# Designing a minibinder against a Gcp-like protein

The target is a Gcp-like domain-containing protein from a Kiritimatiellia bacterium.

Target sequence: MKTLYLERSVSSARDGGWVEDIDVSDVELIVVGTGPGSFAGVRAAIAFAQGCSVGNGCEVLALPSPCAIAGEMGFSPSEAYPEGEILAVVGDARRGKRWICIFSGKRGPVEVFQVSQGEVEGAVPKGAKVVSPDDARLAQELKEAFGKNYLGLKSPTSEGLRLYAQSDSSALLSDVRPIYLNPAVRD

Starting binder: MSEEERELLPELREKFYKAVVKIAKNAESDEEMDAALDKIEEALPALLEDPDEEAIQAMMKVLDSLQ

Modelled complex:
């Protein structure tokens, strides 16, 4: 069974591993990272996956892109999960907002939630290790909030997405849309 | 799906691949990428629900315009 893993939520991943180097005619499943992150990059990956599905009938499933970070760091659900450890992935949702994704070893769908900038420290469990794909913009803020627990830059990759998906297939979603972080209406 | 519609699918897949790769590599801004992707996303639901000749040709026109 051939599975393709597409993670394009960060600019460094935009050109890397585009499928021009892979024969997609025998792909049976595509797992797509749905962000948060580069809206255009995530949409392009989804459009490609859906086009392949029309063309050869492959299935398309989704994971939040922070799952790829957790997968690469060993924070996906598994027998090897570091007991008692929590990973928080924090990113820039723009306009004074931040997104947070917390990994504690639980199986099943992964939630990404949004808070105001000043609420980040209170929204992360005490003692969690913290990383960010948006380190260039958030490093000072996250070091001030988390001290030694802020471990710096981690970016989602297709390999990390594979590792997470293989550790917990129950996290995979059939709703293949970019993660929506900024509701348009709060009135 | 008719035999005629099924015969169009390899060409449609190739156009999808070329268009997405070109958008990803050559767009000069996120706004340019978003505009191109909006066109694809507008045509995609009909194609996913029922890939008849009308839906296939509509998507091919969109993809050709993005070349």
């Amino acid at each position: 069974m051939k599975t393709l893993y597409l993670e394009r939520s960060v600019s460094s991943a935009r050109d890397g591993g585009w499928v021009e180097d892979i024969d997609v005619s025998d792909v049976e499943l595509i797992v797509v990272g749905t962000g948060p992150g580069s809206f255009a990059g995530v949409r392009a990956a989804i459009a490609f996956a859906q086009g392949c599905s029309v063309g050869n009938g492959c299935e398309v499933l989704a994971l939040p892109s922070p799952c790829a970070i957790a997968g690469e760091m060993g924070f996906s659900p598994s027998e090897a999960y570091p007991e008692g450890e929590i990973l928080a992935v924090v990113g820039d949702a723009r306009r004074g907002k931040r997104w947070i994704c917390i990994f504690s070893g639980k199986r099943g769908p992964v939630e990404v939630f949004q808070v105001s900038q000043g609420e980040v420290e209170g929204a992360v469990p005490k003692g969690a290790k913290v990383v960010s794909p948006d380190d260039a913009r958030l490093a000072q803020e996250l070091k001030e909030a988390f001290g030694k627990n802020y471990l710096g830059l981690k970016s989602p990759t297709s390999e990390g997405l594979r590792l997470y998906a293989q550790s917990d297939s129950s996290a995979l979603l059939s709703d293949v849309r970019p993660i929506y972080l900024n509701p348009a209406v709060r009135d | 799906m008719s035999e005629e519609e099924r015969e169009l699918l390899p060409e449609l897949r190739e156009k999808f691949y070329k268009a997405v790769v070109k958008i990803a590599k050559n767009a000069e801004s996120d706004e340019e990428m978003d505009a191109a992707l909006d066109k694809i996303e507008e045509a995609l639901p009909a194609l996913l629900e029922d890939p008849d000749e009308e839906a296939i040709q509509a998507m091919m026109k969109v993809l050709d315009s993005l070349q």

All structures and outcomes here are a model's predictions, plausible but untested by experiment.

## The first helix and its surroundings

The first candidate, p.Phe16Asn/p.Ala24Ser, is predicted to stabilize the complex. Binder Phe16 rests on target Gly51; asparagine keeps that contact and adds a hydrogen bond to the backbone of target Ala47. Ser24, like the alanine before it, lies against target Trp18. The new bond may explain the gain, though the mutations are not tested separately. This becomes the incumbent, the best design so far, on which the next candidate is built.

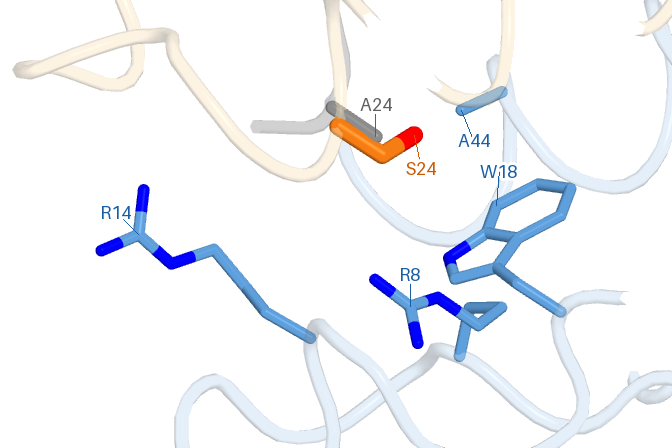
Binder p.Ala24Ser near target Arg14 and Trp18, with the old side chain gray, the new one orange and target residues blue. These views use one predicted model apiece and draw its polar contacts as dashes; some don't hold up in repeat predictions, and the text doesn't count them.

With p.Val20Ile/p.Ser29Asn/p.Pro45Ala/p.Leu48Ile, the complex is predicted to stabilize further. The contacts hardly change: binder Ile20 still meets target Trp18, Ala44, Ala47 and Phe48, and Ile48 still meets target Gln50 and Val54. Binder Asn29 grazes target Arg14, and Ala45 has no steady partner. Isoleucine may fill the hydrophobic patch better than valine, and removing a proline may ease the second helix. All four mutations are kept.

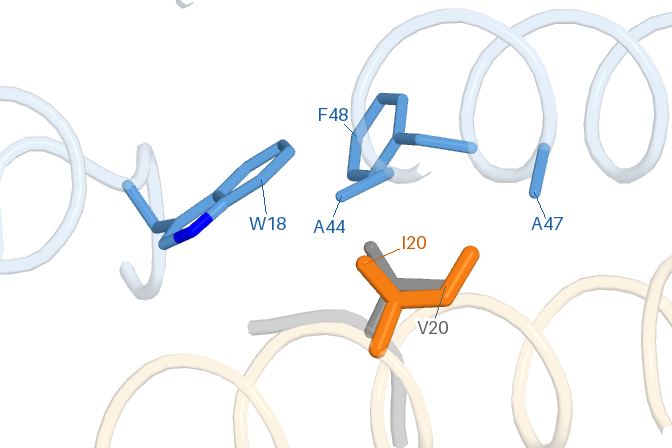
Binder p.Val20Ile among target Trp18, Ala44, Ala47 and Phe48.

The candidate p.Arg13Ser/p.Asn29Asp/p.Asp34Val/p.Asp38Glu is predicted to leave stability essentially unchanged. Binder residue 13 stops packing on target Cys52, and residue 29 loses its glancing contact. Val34 stays on target Ala40 but gives up the salt bridge to target Arg43, while Glu38 preserves its own. The bridge from position 34 therefore looks dispensable. The incumbent stays.

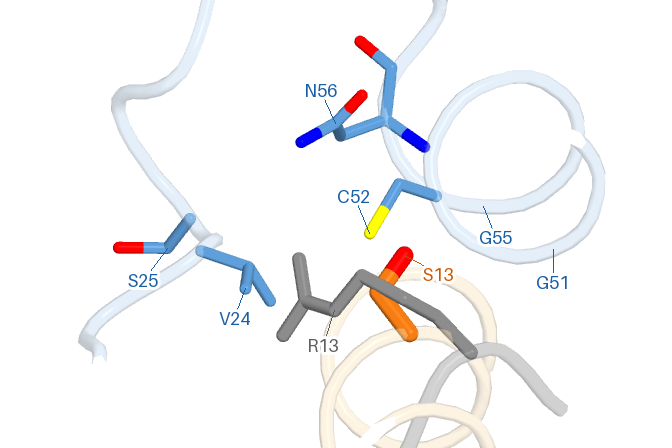
Binder p.Arg13Ser near target Val24, Gly51, Cys52 and Gly55.

## The helical face around target Ala40 and Arg43

For p.Asp34Ser/p.Leu37Ala/p.Leu47Gln/p.Ile48Thr, the prediction is strong destabilization. The model cannot place this binder reliably, so only the old contacts offer clues. Binder Asp34 and Leu37 cover target Ala40 and Arg43, and Leu47 and Ile48 cover target Val54. Smaller or more polar replacements probably strip hydrophobic surface from both ends of the second helix.

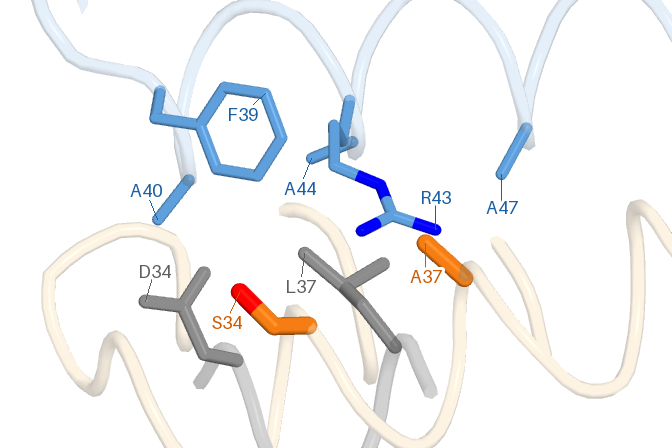
Binder p.Leu37Ala and p.Asp34Ser beside target Phe39, Ala40, Arg43 and Ala44.

The combination p.Leu9Tyr/p.Val21Ala/p.Asp34Glu/p.Glu41Lys is predicted to destabilize the complex sharply. Binder Tyr9 adds target Val54 to its contact with Gly55, but Ala21 loses the packing on target Trp18. Glu34 lies on target Phe39 and Ala40, and neither it nor Lys41 retains a salt bridge to Arg43. Putting lysine beside that arginine plausibly adds repulsion.

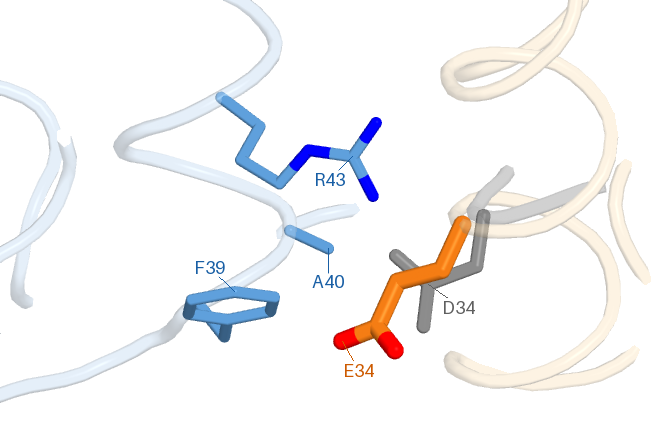
Binder p.Asp34Glu beside target Phe39, Ala40 and Arg43.

Introducing p.Asn16Asp/p.Asn29Tyr/p.Leu37Gln/p.Glu41Asp is also predicted to destabilize it severely, and no dependable binding pose emerges. Unlike asparagine, aspartate at binder position 16 cannot normally donate a hydrogen bond to the backbone of target Ala47. Gln37 makes a packing position polar, Asp41 shortens the reach toward target Arg43, and Tyr29 adds bulk near target Arg14. Any of these could contribute.

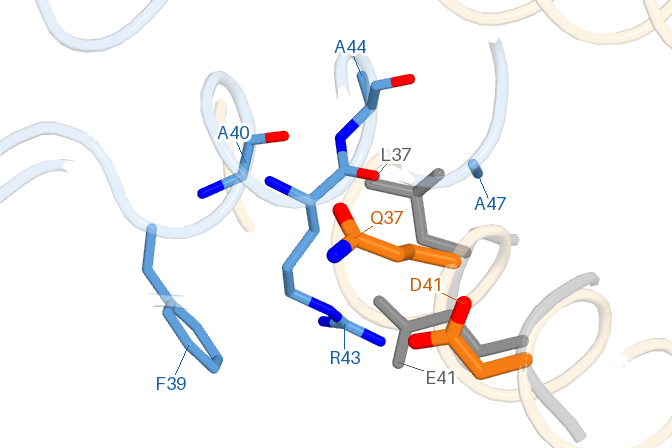
Binder p.Leu37Gln and p.Glu41Asp, overlaid on the incumbent's pose, near target Ala40, Arg43 and Ala44.

The pair p.Asp34Trp/p.Leu37Tyr is predicted to destabilize the complex. Binder Trp34 packs on target Phe39 without the Arg43 salt bridge, and Tyr37 remains on target Arg43 and Ala44. Both lose target Ala40, and binder Ile20 loses target Trp18. Alanines leave little recess for large rings, which may hold the helices apart.

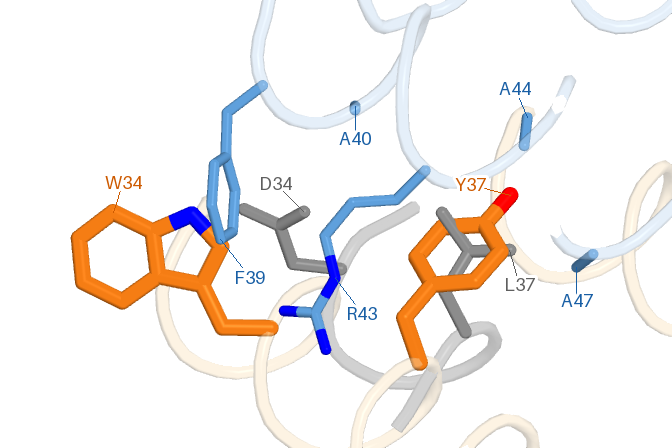
Binder p.Leu37Tyr and p.Asp34Trp over target Phe39, Ala40, Arg43 and Ala44.

## The edge at target Val19 and Glu20

Making p.Met1Pro/p.Tyr17Pro is predicted to destabilize the complex. Binder residue 1 has no steady contact either way. Tyr17 packs on target Val19, Glu20 and Phe48 and hydrogen-bonds to the backbone of the first two; proline keeps only Phe48. Binder Leu9 and Arg13 also lose contacts, although Asn16 gains a hydrogen bond. These losses may matter in this setting, but neither proline is tested alone.

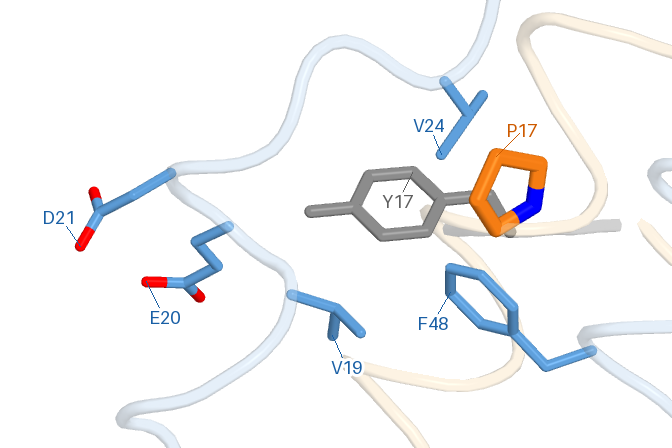
Binder p.Tyr17Pro near target Val19, Glu20 and Phe48.

## Along the target helix from Phe39 to Gly55

The candidate p.Asp30Glu/p.Asp34Val/p.Ile40Leu/p.Glu41Met is predicted to stabilize the complex. Binder Glu30 loses the salt bridge to target Arg14, and Leu40, like isoleucine, only brushes target Ala47. Val34 and Met41 trade their bridges to target Arg43 for packing: valine on target Phe39, Ala40 and Arg43, methionine on target Arg43, Ile46, Ala47 and Pro178. Buried hydrophobic surface seems to outweigh the ion pairs, which compete with water. Val34 appeared earlier without a net gain, making Met41 an attractive but unproven explanation. This is the new incumbent.

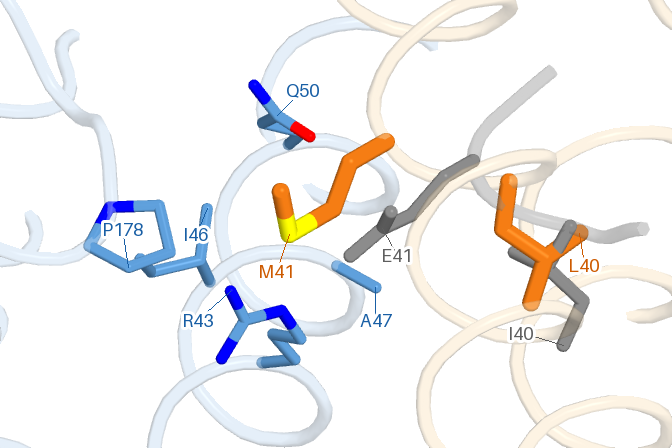
Binder p.Glu41Met and p.Ile40Leu near target Arg43, Ile46, Ala47 and Pro178.

Destabilization is predicted for p.Leu9Asn/p.Pro10Gln/p.Leu37Gln. Binder Asn9 loosens the contact with target Val54, while residue 10 still just skims target Gly55. Gln37 gains a hydrogen bond to the backbone of target Ala40 but no longer packs on Ala44. That bond probably cannot repay the loss of two leucines.

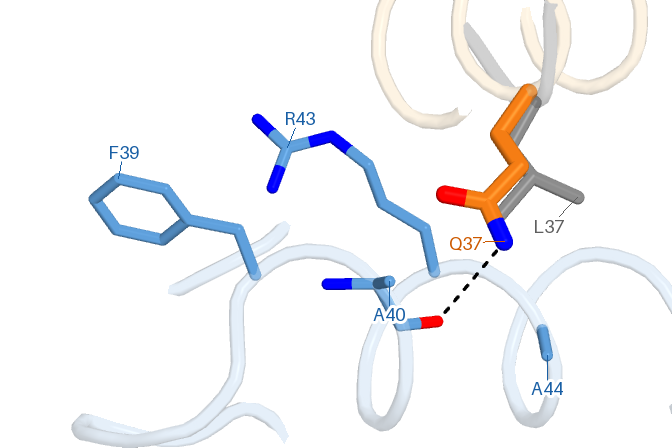
Binder p.Leu37Gln against target Phe39, Ala40, Arg43 and Ala44.

With p.Glu5Lys/p.Pro10Lys/p.Arg13Gln/p.Tyr17Val, predicted stability is about the same. Binder residues 5 and 10 remain peripheral. Gln13 loses the hydrogen bond to target Asn56 but still covers target Gly51, Cys52 and Gly55. Val17 keeps target Val19 and Phe48 and adds Glu20. Neither the arginine nor the aromatic ring seems essential, and the incumbent is unchanged.

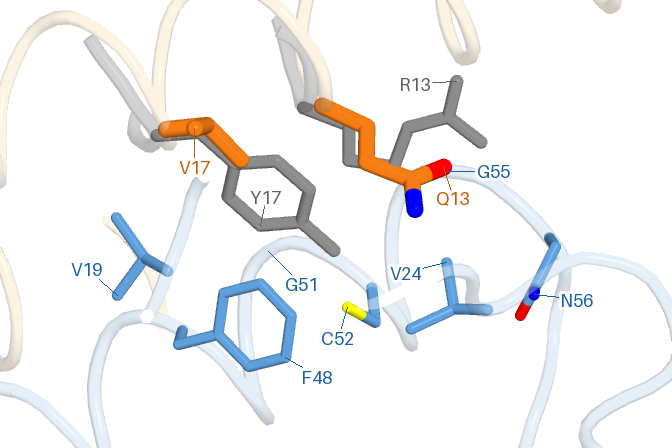
Binder p.Arg13Gln and p.Tyr17Val near target Val19, Phe48, Gly51 and Asn56.

The set p.Arg13Ser/p.Lys25Arg/p.Met41Asp/p.Leu44Tyr is predicted to destabilize the complex greatly. New polar contacts form: binder Ser13 bonds to the backbone of target Gly51, Arg25 pairs with target Glu20, and Asp41 with target Arg43. However, methionine's broad packing disappears, and Tyr44 keeps target Gln50 but loses Ala47. Since Ser13 was tolerated before, the lost packing at 41 and 44 is the likelier cause.

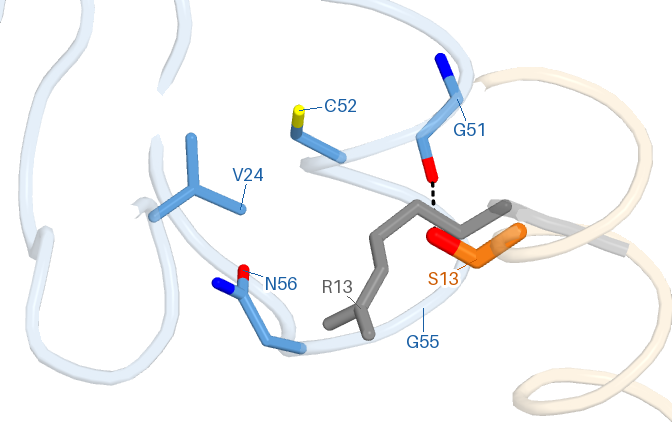
Binder p.Arg13Ser near target Gly51, Cys52, Gly55 and Asn56.

## The binder's loop and flanking helices

A large destabilization is predicted for p.Pro10Glu/p.Ala27Pro/p.Met33Val/p.Leu37Ile. Binder residue 10 remains marginal. Pro27, which has no amide hydrogen, loses alanine's backbone hydrogen bond to target Arg14. Met33 spans target Ala13, Arg14 and Ala40, whereas valine scarcely reaches Ala40, and Ile37 loses Ala40 altogether. Reach and shape appear to matter here as well as hydrophobicity.

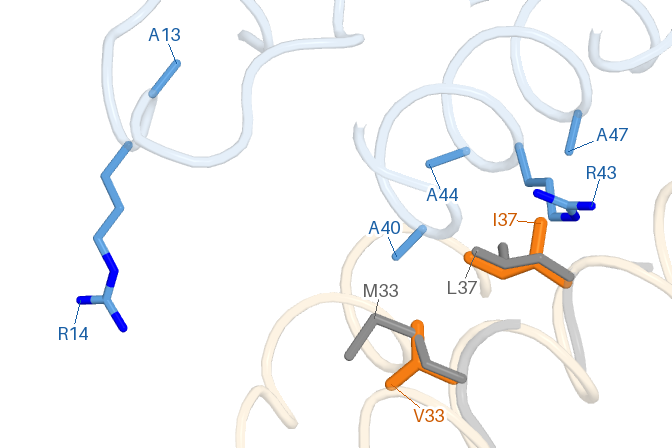
Binder p.Leu37Ile and p.Met33Val near target Ala13, Arg14, Ala40 and Arg43.

The candidate p.Arg13Gly/p.Tyr17Pro/p.Glu28Pro is predicted to stabilize the complex. Binder Gly13 gives up arginine's packing and its hydrogen bond to target Asn56. Pro17 keeps target Val19 but loses Phe48, and residue 28 still only grazes target Arg14. Binder Asn16 and Leu44 now pack on target Gly51, so removing bulk may let the helices settle closer, while Pro28 may stiffen the loop. Pro17 also appeared in a losing candidate, so its effect may depend on its neighbors. All three mutations enter the incumbent.

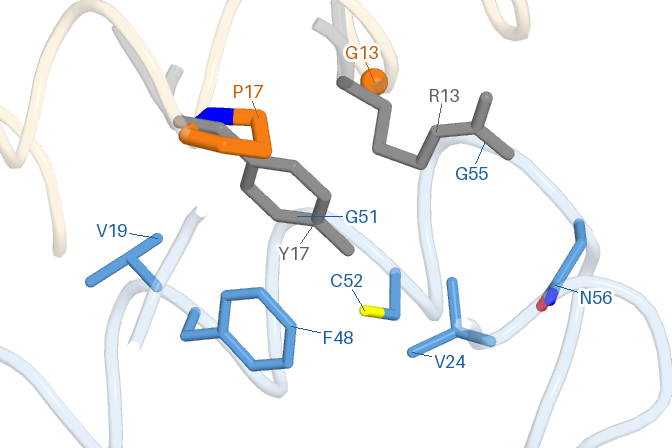
Binder p.Arg13Gly and p.Tyr17Pro near target Val19, Phe48, Gly51 and Gly55.

## Packing around target Ala47 and Val54

Applying p.Ile20Lys/p.Glu30Asp/p.Asp38Lys/p.Leu44Glu is predicted to destabilize the complex heavily, leaving its arrangement uncertain. Binder Ile20 and Leu44 both pack on target Ala47, where burying charges is probably costly. Lys38 replaces the remaining acidic partner of target Arg43 with a like charge. Asp30 merely restores the starting residue.

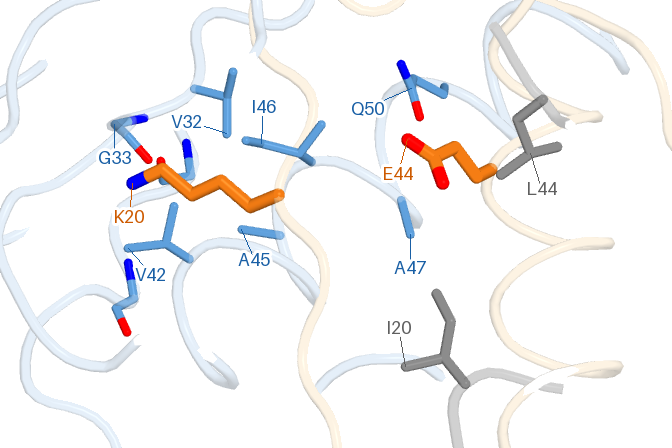
Binder p.Leu44Glu and p.Ile20Lys, overlaid on the incumbent's pose, near target Ala45, Ile46, Ala47 and Gln50.

For p.Leu9His/p.Val34Leu/p.Ala45Glu/p.Leu47Thr, the model predicts severe destabilization. Binder His9 and Thr47 still meet target Val54, though with more polar side chains. Leu34 loses target Arg43, Glu45 has no steady contact, and binder Ser24 loses its hydrogen bonds to target Arg14. Poorer burial of Val54 may contribute, but these changes do not clearly account for so large a drop.

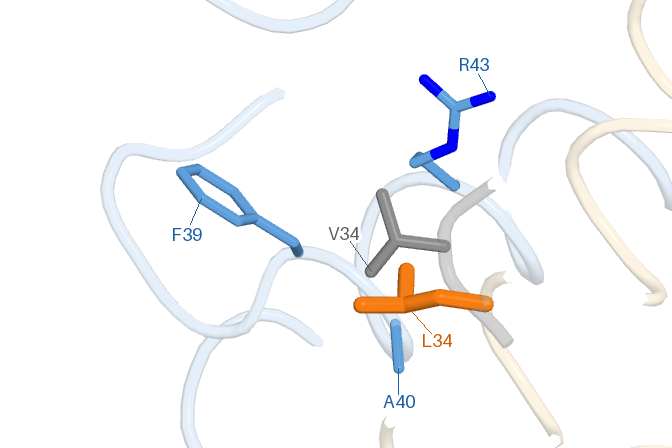
Binder p.Val34Leu beside target Phe39, Ala40 and Arg43.

## The interface as a whole

The best design is the incumbent completed by p.Arg13Gly/p.Tyr17Pro/p.Glu28Pro. Its interface is modelled with confidence, and its complex is predicted to be far more stable than the starting one.

Final binder: MSEEERELLPELGEKNPKAIVKISKNAPNEEEMVAALDKLMEALAALIEDPDEEAIQAMMKVLDSLQ

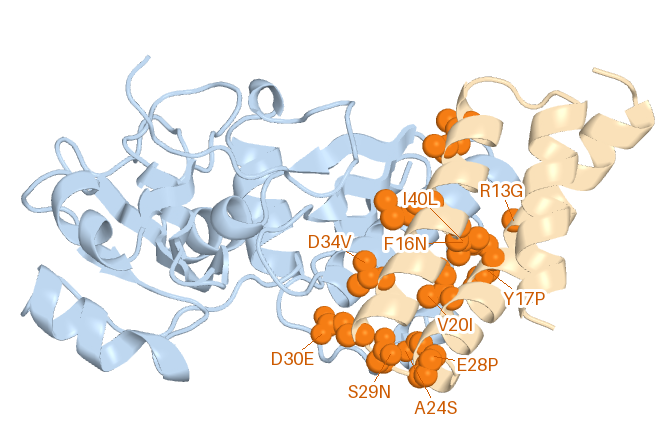
The final complex, with the target pale blue, the binder pale orange and side chains that differ from the start as orange spheres.

Mutations always came in groups, so preferences at single positions are inferences. The predictions favor a closely fitted aliphatic face against the target's alanine- and glycine-rich helix. Binder Met33, Val34 and Leu37 cover target Ala40, with leucine at 37 especially consistent: every candidate replacing it fares worse. Flexible Met41 reaches target Ile46 and Pro178, Ile20 and Leu44 flank target Ala47, and Leu9, Leu47 and Ile48 surround target Val54.

The favored polar contacts are few and specific. Binder Asn16 bonds to the backbone of target Ala47, Ser24 and the Ala27 backbone hold the target's Arg14 loop, and an acid at 38 pairs with target Arg43. Positions 13 and 17 can accept small residues.

The predictions argue against large rings at binder positions 34, 37 and 44, polar or charged replacements in the hydrophobic face, lysine beside target Arg43, and giving up packing to gain a salt bridge.